# Designing a minibinder against an ERCC4 domain-containing protein

The target is an ERCC4 domain-containing protein from Lentisphaerae bacterium RIFOXYB12_FULL_65_16.

Target sequence: MIVLIDNREQAPFTFARWPNIEVKPATLFSGDYSLPGLERSIALERKSLADLVTCLASERDRFEHELSRLAGLDFAAVLVEGDFRDLAAGHYRSKLNPRAAVASVAAFSVRHVPILFGGDRDGAELLCVELLAKYATNLVRRYGAAVQAVNRTPADTITATPANAG

Starting binder: SKEEERKRFLEESRKAFEKLSKNPELAKALVREFVSWAYLTELLKFGGELAEEMRPFVEKAEKADTVEERQALAKEFAEFLGQ

Backbone model:
């Protein structure tokens, strides 16, 4: 499976645990990871726990605009290289109130896209692979049914529009 | 067999794209997604032998802005699949 990695990703996953994954650089409209031909349909954003905390505190408006762009896709998520319990306990280098941090994660997840905690970098990488694979498999199944439906439609019904009268 | 399944997939795909090339509303709605679907099916189910040859069509589908461009692309892809 080919995984696209945005050129701006500073700490890209290597996917070393998956020898069947090939990575290719890309310029993505939103997010850090996507699939070829689906750059406007699926994107996953990677964040360290520290980056997430910064986004919830001093970079809040910028982060919400980023989440709003991600929400415009068919599926998107933020993948956090950290444990939700560490966020909730305030185990980070910021004065951001842990109750406010949890409330913001919940609010943004409801309003925009899910913020998923991988527990660590290896868990976030696993989530990245699983989400991309399941999205691709679901698309193959879903659109296979749509192709069958198009092929069952009589040609006169399809070509009966005024555009074919010429 | 797997080879028979792939031949059926290619023929059914070709038929669908021929229909899209003749229907502006369907082409507008489905060409991008159907090209991506064909690419992923070839890659994930059939070993990807045609995947590199399909990639330019995926890129064209992303850039096709008008109904006429989408209909033309559907026709071109149908012709490719028929080879």

Every structure and binding outcome here is predicted, and none has been measured.

## Round 1: K19E, W37Y, L44P

In the K19E/W37Y/L44P variant, predicted recognition of the target is far poorer, with no reliable pose. In the starting binder, K19 in helix 1 hydrogen-bonds to the backbone of target V150, N151 and T153, while W37 and L44 in helix 2 rest against a target helix. Reversing the lysine's charge or putting proline into helix 2 could each be disruptive, but the mutations aren't tested separately.

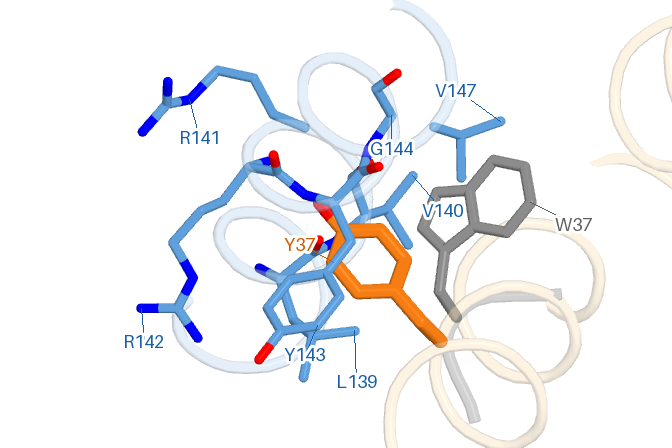
W37Y overlaid on the earlier pose near target V140, Y143 and V147, with the old side chain gray, the new one orange and target residues blue. Throughout, dashed lines are the polar contacts of just the one model drawn; the discussion ignores those that don't recur across predictions.

## Round 2: K19Y, L26F

Given K19Y and L26F, the model expects greatly diminished binding and finds no convincing pose. Binder K19 and L26 both touch target I158 in the starting design. Aromatic rings may be too bulky here, and tyrosine lacks the flexible, charged tip that lets lysine reach backbone carbonyls.

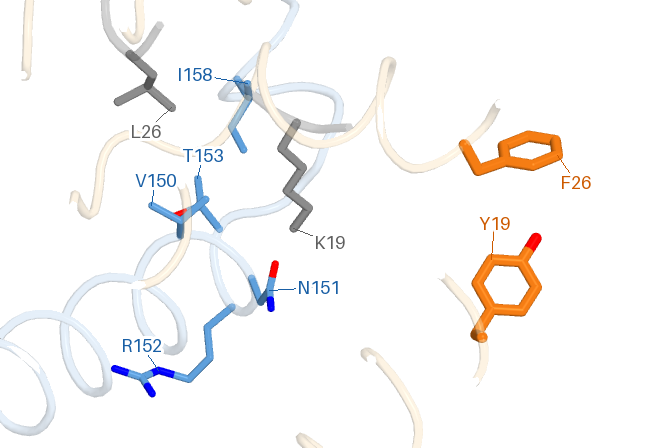
K19Y and L26F overlaid on the earlier pose near target V150, N151 and I158.

## Round 3: A16M, R32N, Y39F

For A16M, R32N and Y39F, computed binding is much lower, and the binder's placement is uncertain. Binder A16 sits close enough for a backbone hydrogen bond with target N151, so methionine may crowd that approach. Binder R32 originally just grazes target R40, and binder Y39 leans on target P36.

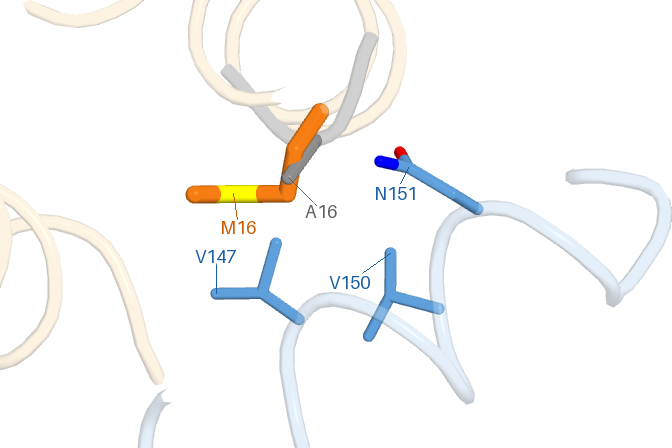
A16M with target V147, V150 and N151.

## Round 4: E12S, L26E, R32E

Next to the best design so far, the E12S/L26E/R32E variant is predicted to bind far worse, without a dependable pose. Binder E12 hydrogen-bonds to target N151 through backbone, which serine could in principle preserve. The other mutations add negative charge, and L26E removes a hydrophobic partner for target I158, a plausible cost.

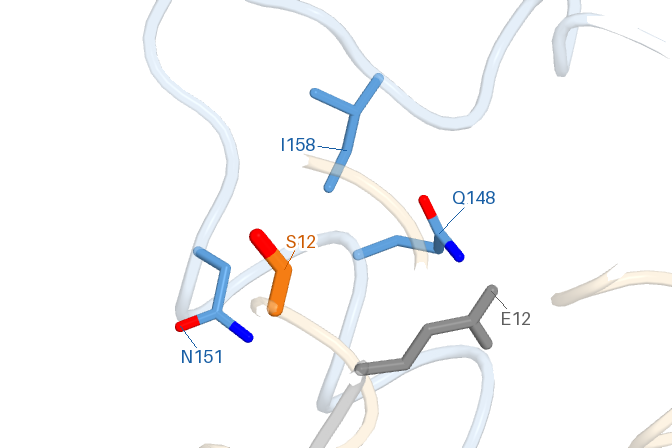
E12S with target Q148, N151 and I158.

## Round 5: F34V, W37I, E62D

The combination F34V/W37I/E62D hardly moves predicted binding, so the starting design stays. Binder V34 keeps target Y143 but loses phenylalanine's reach to A146, V147 and V150. Binder I37 touches target L139 and Y143, giving up tryptophan's broader coverage and its hydrogen bond to V140. Binder D62 still sits near the like-charged target E39. New contacts, from binder A16 to target V150 and binder E33 to target S41, may offset the losses.

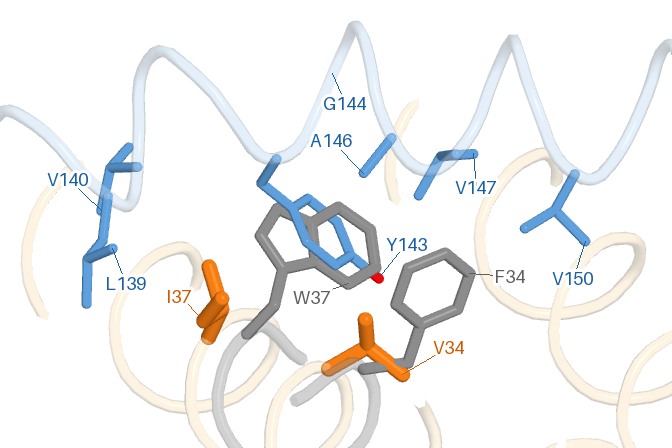
W37I and F34V with target L139, Y143, V147 and V150.

## Round 6: E33P, W37Y, L43E

In the E33P/W37Y/L43E variant, predicted recognition is better, and all three mutations carry forward. All lie in helix 2. Binder P33 stays against target Y143, and Y37 covers target V140, Y143, G144 and V147 as tryptophan did, though without the hydrogen bond. Where leucine had no stable partner, binder E43 now touches target M1 and hydrogen-bonds to its backbone.

No single mutation can take the credit. Still, tyrosine is tolerated here, which points to K19E or L44P as the likelier trouble in round 1.

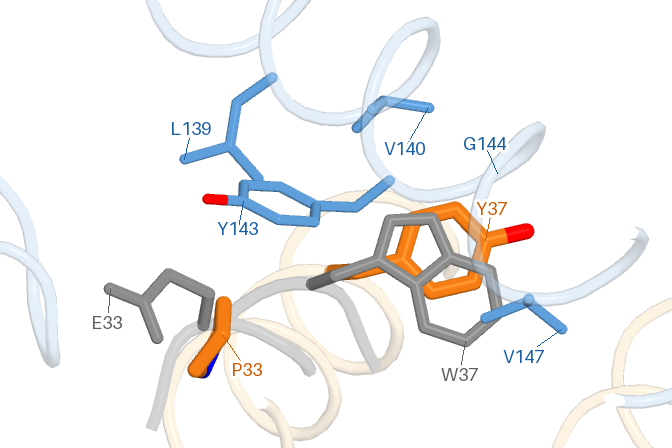
W37Y and E33P with target V140, Y143, G144 and V147.

## Round 7: S36L, R70K

Given S36L and R70K, the model expects improved binding, and this becomes the best design so far. Binder S36 only brushes the target's P36–L38 loop, whereas leucine settles against target G37, L38 and Y143, bridging loop and helix with a nonpolar side chain. Binder R32 also gains a hydrogen bond to the backbone of target G37. Binder position 70, in helix 4, makes no lasting contact either way, so S36L is the likelier contributor.

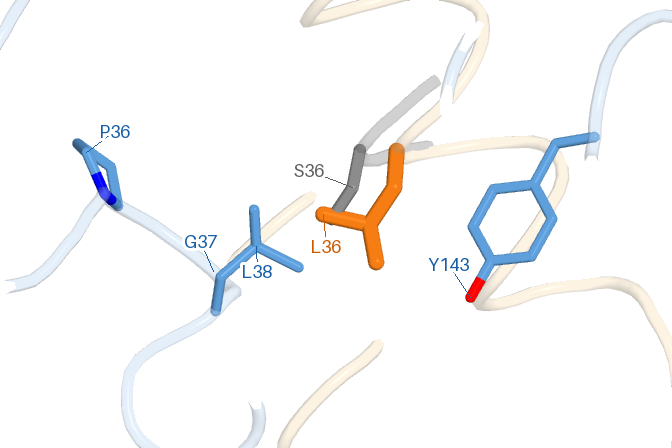
S36L with target P36, G37, L38 and Y143.

## Round 8: K19V, Y37M, E62S

For K19V, Y37M and E62S, modelled binding is much lower. Binder V19 still touches target V150 but cannot make lysine's side-chain hydrogen bonds. Binder M37 reaches target L139 and Y143 while losing V140, G144 and V147, and binder S62 drops its contact with target G37. Binder F9 and S13 now meet target Y143, suggesting a shifted pose that fails to compensate.

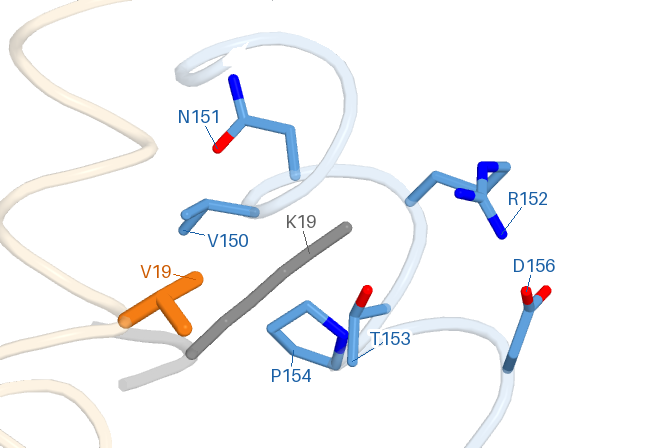
K19V with target V150, N151 and D156.

## Round 9: E12P, F34A

Next to the best design so far, the E12P/F34A variant is predicted to bind worse. Binder P12 keeps the backbone hydrogen bond with target N151 but loses glutamate's bond to Q148, and proline may strain helix 1. Binder A34 scarcely reaches target V147, where phenylalanine covers A146, V147 and V150. Lost hydrophobic burial could contribute, although valine was tolerated here in round 5, on a different background.

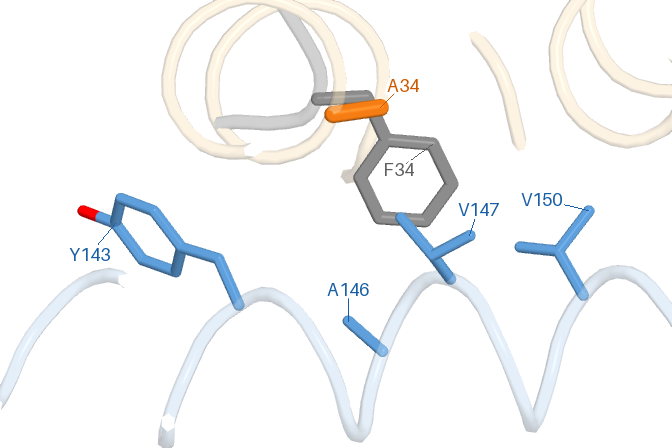
F34A with target A146, V147 and V150.

## Round 10: S13H, L36H, Y37G

Together, S13H, L36H and Y37G severely impair predicted binding. Binder H13 gains a contact with target V147, but binder H36 keeps only target G37, losing L38 and Y143. Glycine at binder position 37 leaves the target patch from V140 to V147 largely uncovered and also tends to loosen helices. Stripping these neighboring hydrophobic side chains probably outweighs the new contact.

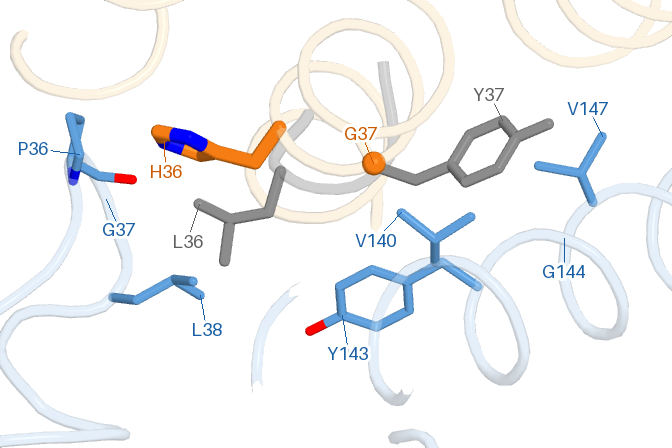
L36H and Y37G with target G37, L38, V140 and Y143.

## Round 11: Y37S, Y39L

In the Y37S/Y39L variant, predicted recognition is far poorer. Binder S37 retains only target Y143, and binder L39 has no regular partner. Since Y39 was only grazing target I2 and P36, losing the ring at binder position 37 is the likelier cause. As in round 8, binder F9 and S13 pick up target Y143 while binder P33 loses it.

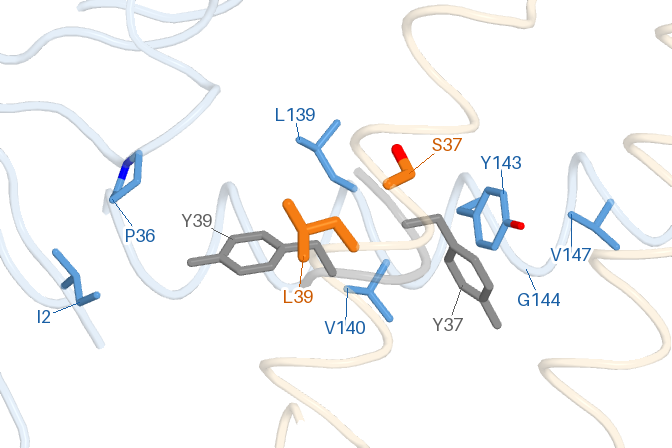
Y37S and Y39L with target I2, P36, V140 and Y143.

## Round 12: A16E, K19I, L36T

Given A16E, K19I and L36T, the model expects sharply diminished binding and cannot place the binder with confidence. Binder E16 brings bulk and charge close to target N151, binder I19 lacks lysine's hydrogen-bonding tip, and binder T36 is shorter and more polar than the leucine that reaches target L38 and Y143. Any of these could matter.

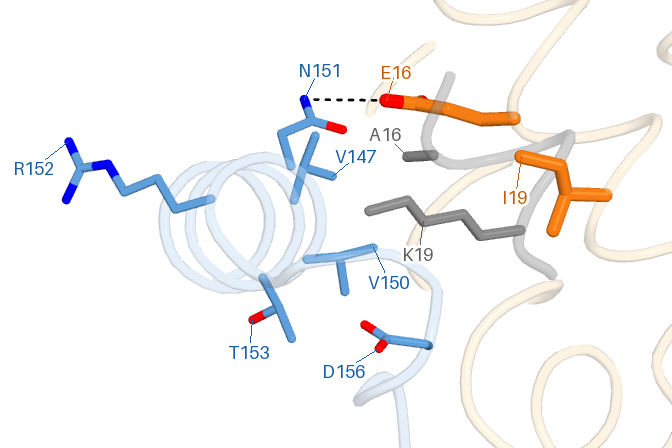
K19I and A16E with target V150, N151 and D156.

## Round 13: R32E, L36R, R55Q

For R32E, L36R and R55Q, computed binding is much lower. Binder E32 loses arginine's hydrogen bond to the backbone of target G37. Binder R36 takes that bond over and still touches target L38, but lets go of Y143. In helix 3, binder Q55 loses target I2 and only skims P36. The relocated hydrogen bond apparently cannot make up for the lost packing.

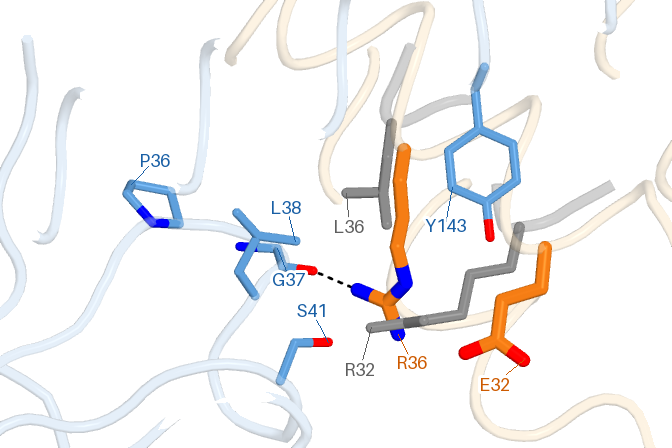
L36R and R32E with target G37, L38 and Y143.

## Round 14: K19H, R32T, P33K

Next to the best design so far, the K19H/R32T/P33K variant is expected to bind worse. Binder H19 still lies against target V150 and N151 but no longer hydrogen-bonds to their backbone, and binder T32 loses the bond to target G37. Binder K33 keeps the contact with target Y143. The missing bonds suggest that long, basic side chains suit binder positions 19 and 32.

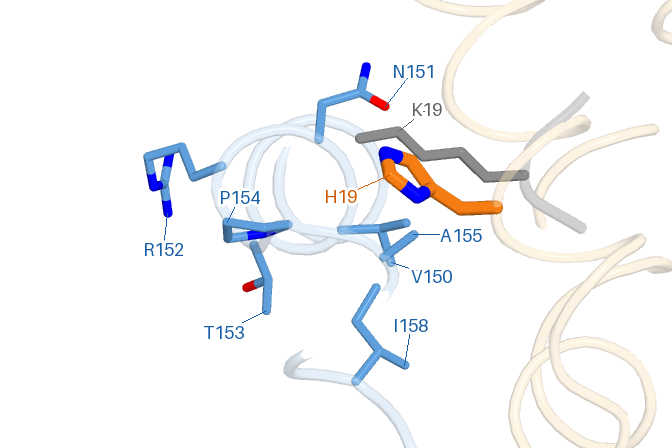
K19H with target V150, N151 and T153.

## Round 15: P33E, F34L, Y37W

The combination P33E/F34L/Y37W impairs predicted binding. Binder positions 33 and 37 return to their starting residues and touch the same target residues as before. The clearest change is at binder L34, which holds target V147 but loses A146 and V150. That smaller footprint may explain the drop, though the reversions could matter in ways the contacts don't show.

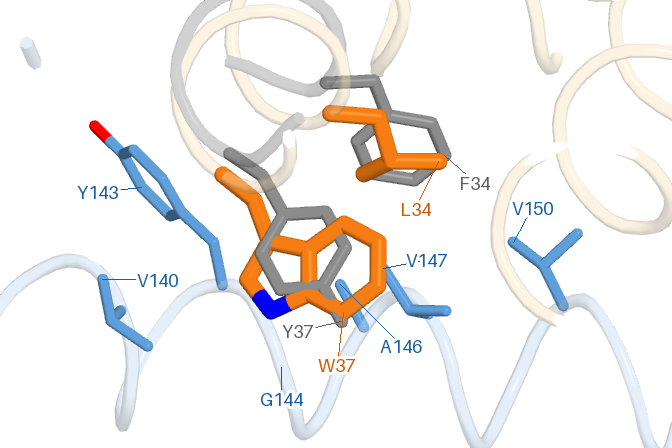
Y37W and F34L with target Y143, A146, V147 and V150.

## Round 16: K15R, K45Y, R55F

In the K15R/K45Y/R55F variant, predicted recognition is better, and all three mutations are kept. Binder Y45, in helix 2, lies against target V140, where lysine had no stable contact. Binder F55 trades arginine's contact with target I2 for P36 and G37, and removes a positive charge near target K24. Binder R15, like the lysine before it, only brushes target N151.

Added aromatic packing and less repulsion plausibly explain the gain, even though binder L36 loses target G37 and binder E43 loses target M1.

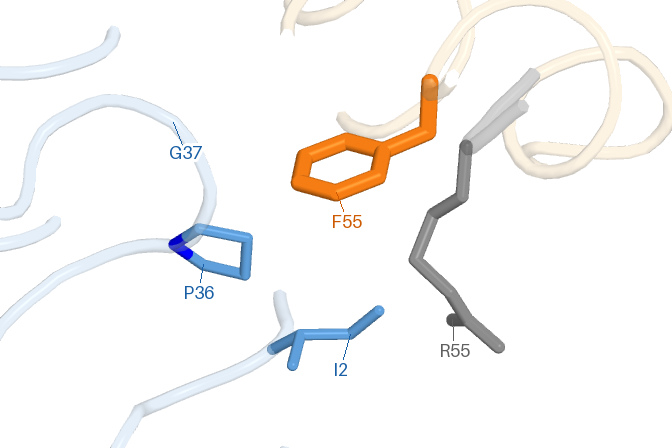
R55F with target I2, P36 and G37.

## Round 17: R8A, F34Y, L40N

Given R8A, F34Y and L40N, the model expects greatly diminished binding, with no trustworthy pose. Binder R8 has no consistent target partner, but binder F34 covers target A146, V147 and V150, and binder L40 nestles among target L38, L139 and V140. Tyrosine's hydroxyl and asparagine's amide would both bring polar groups to nonpolar surfaces, where burying them is probably costly.

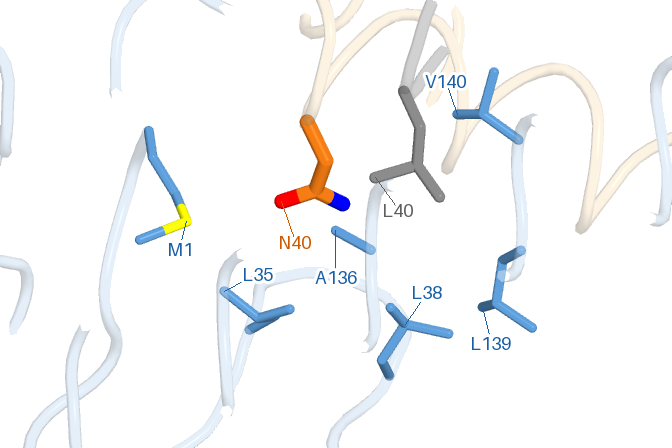
L40N overlaid on the earlier pose near target L38, L139 and V140.

## What the predictions favor for this target

The best design overall comes from round 16 and carries K15R, E33P, S36L, W37Y, L43E, K45Y, R55F and R70K. It is predicted to bind far better than the starting design, with a confidently modelled interface.

Final binder: SKEEERKRFLEESRRAFEKLSKNPELAKALVRPFVLYAYLTEELYFGGELAEEMFPFVEKAEKADTVEEKQALAKEFAEFLGQ

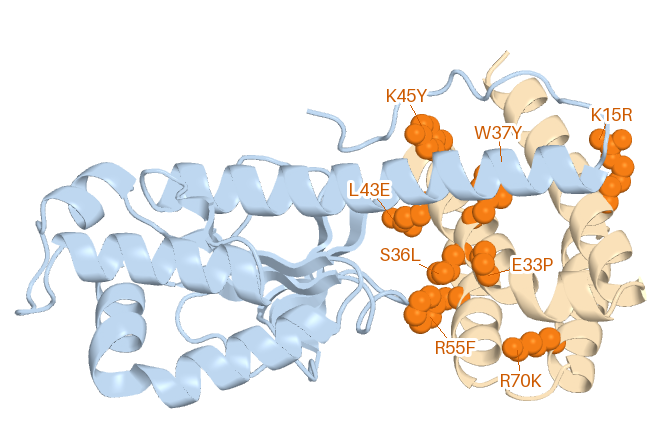
The final complex, with the target pale blue, the binder pale orange and side chains that differ from the start shown as orange spheres.

The predictions favor a hydrophobic face on binder helix 2, laid against the target helix from A136 to V150. Binder F34 covers target A146, V147 and V150, and binder Y37 covers V140, Y143, G144 and V147. Aromatic rings give the broadest coverage at both positions, although valine and isoleucine were tolerated together in the starting design. Binder P33 adds contact with target Y143, leucines at binder positions 36, 40 and 44 meet nonpolar spots including target L38, L139 and A136, and binder Y45 extends the packing on target V140.

Around that core, the favored partners suit the target's exposed backbone. Binder K19 hydrogen-bonds to target V150 and N151, with binder E12 and a small A16 making backbone bonds to N151. Binder R32 bonds to target G37, while binder F55 offers an uncharged ring to target P36 and G37.

Because mutations always arrive in groups, the cautions are inferences. The predictions argue against replacing binder K19 or R32, enlarging A16, putting glycine or serine at binder position 37, adding proline at 44, or bringing polar side chains to binder positions 34, 36 and 40.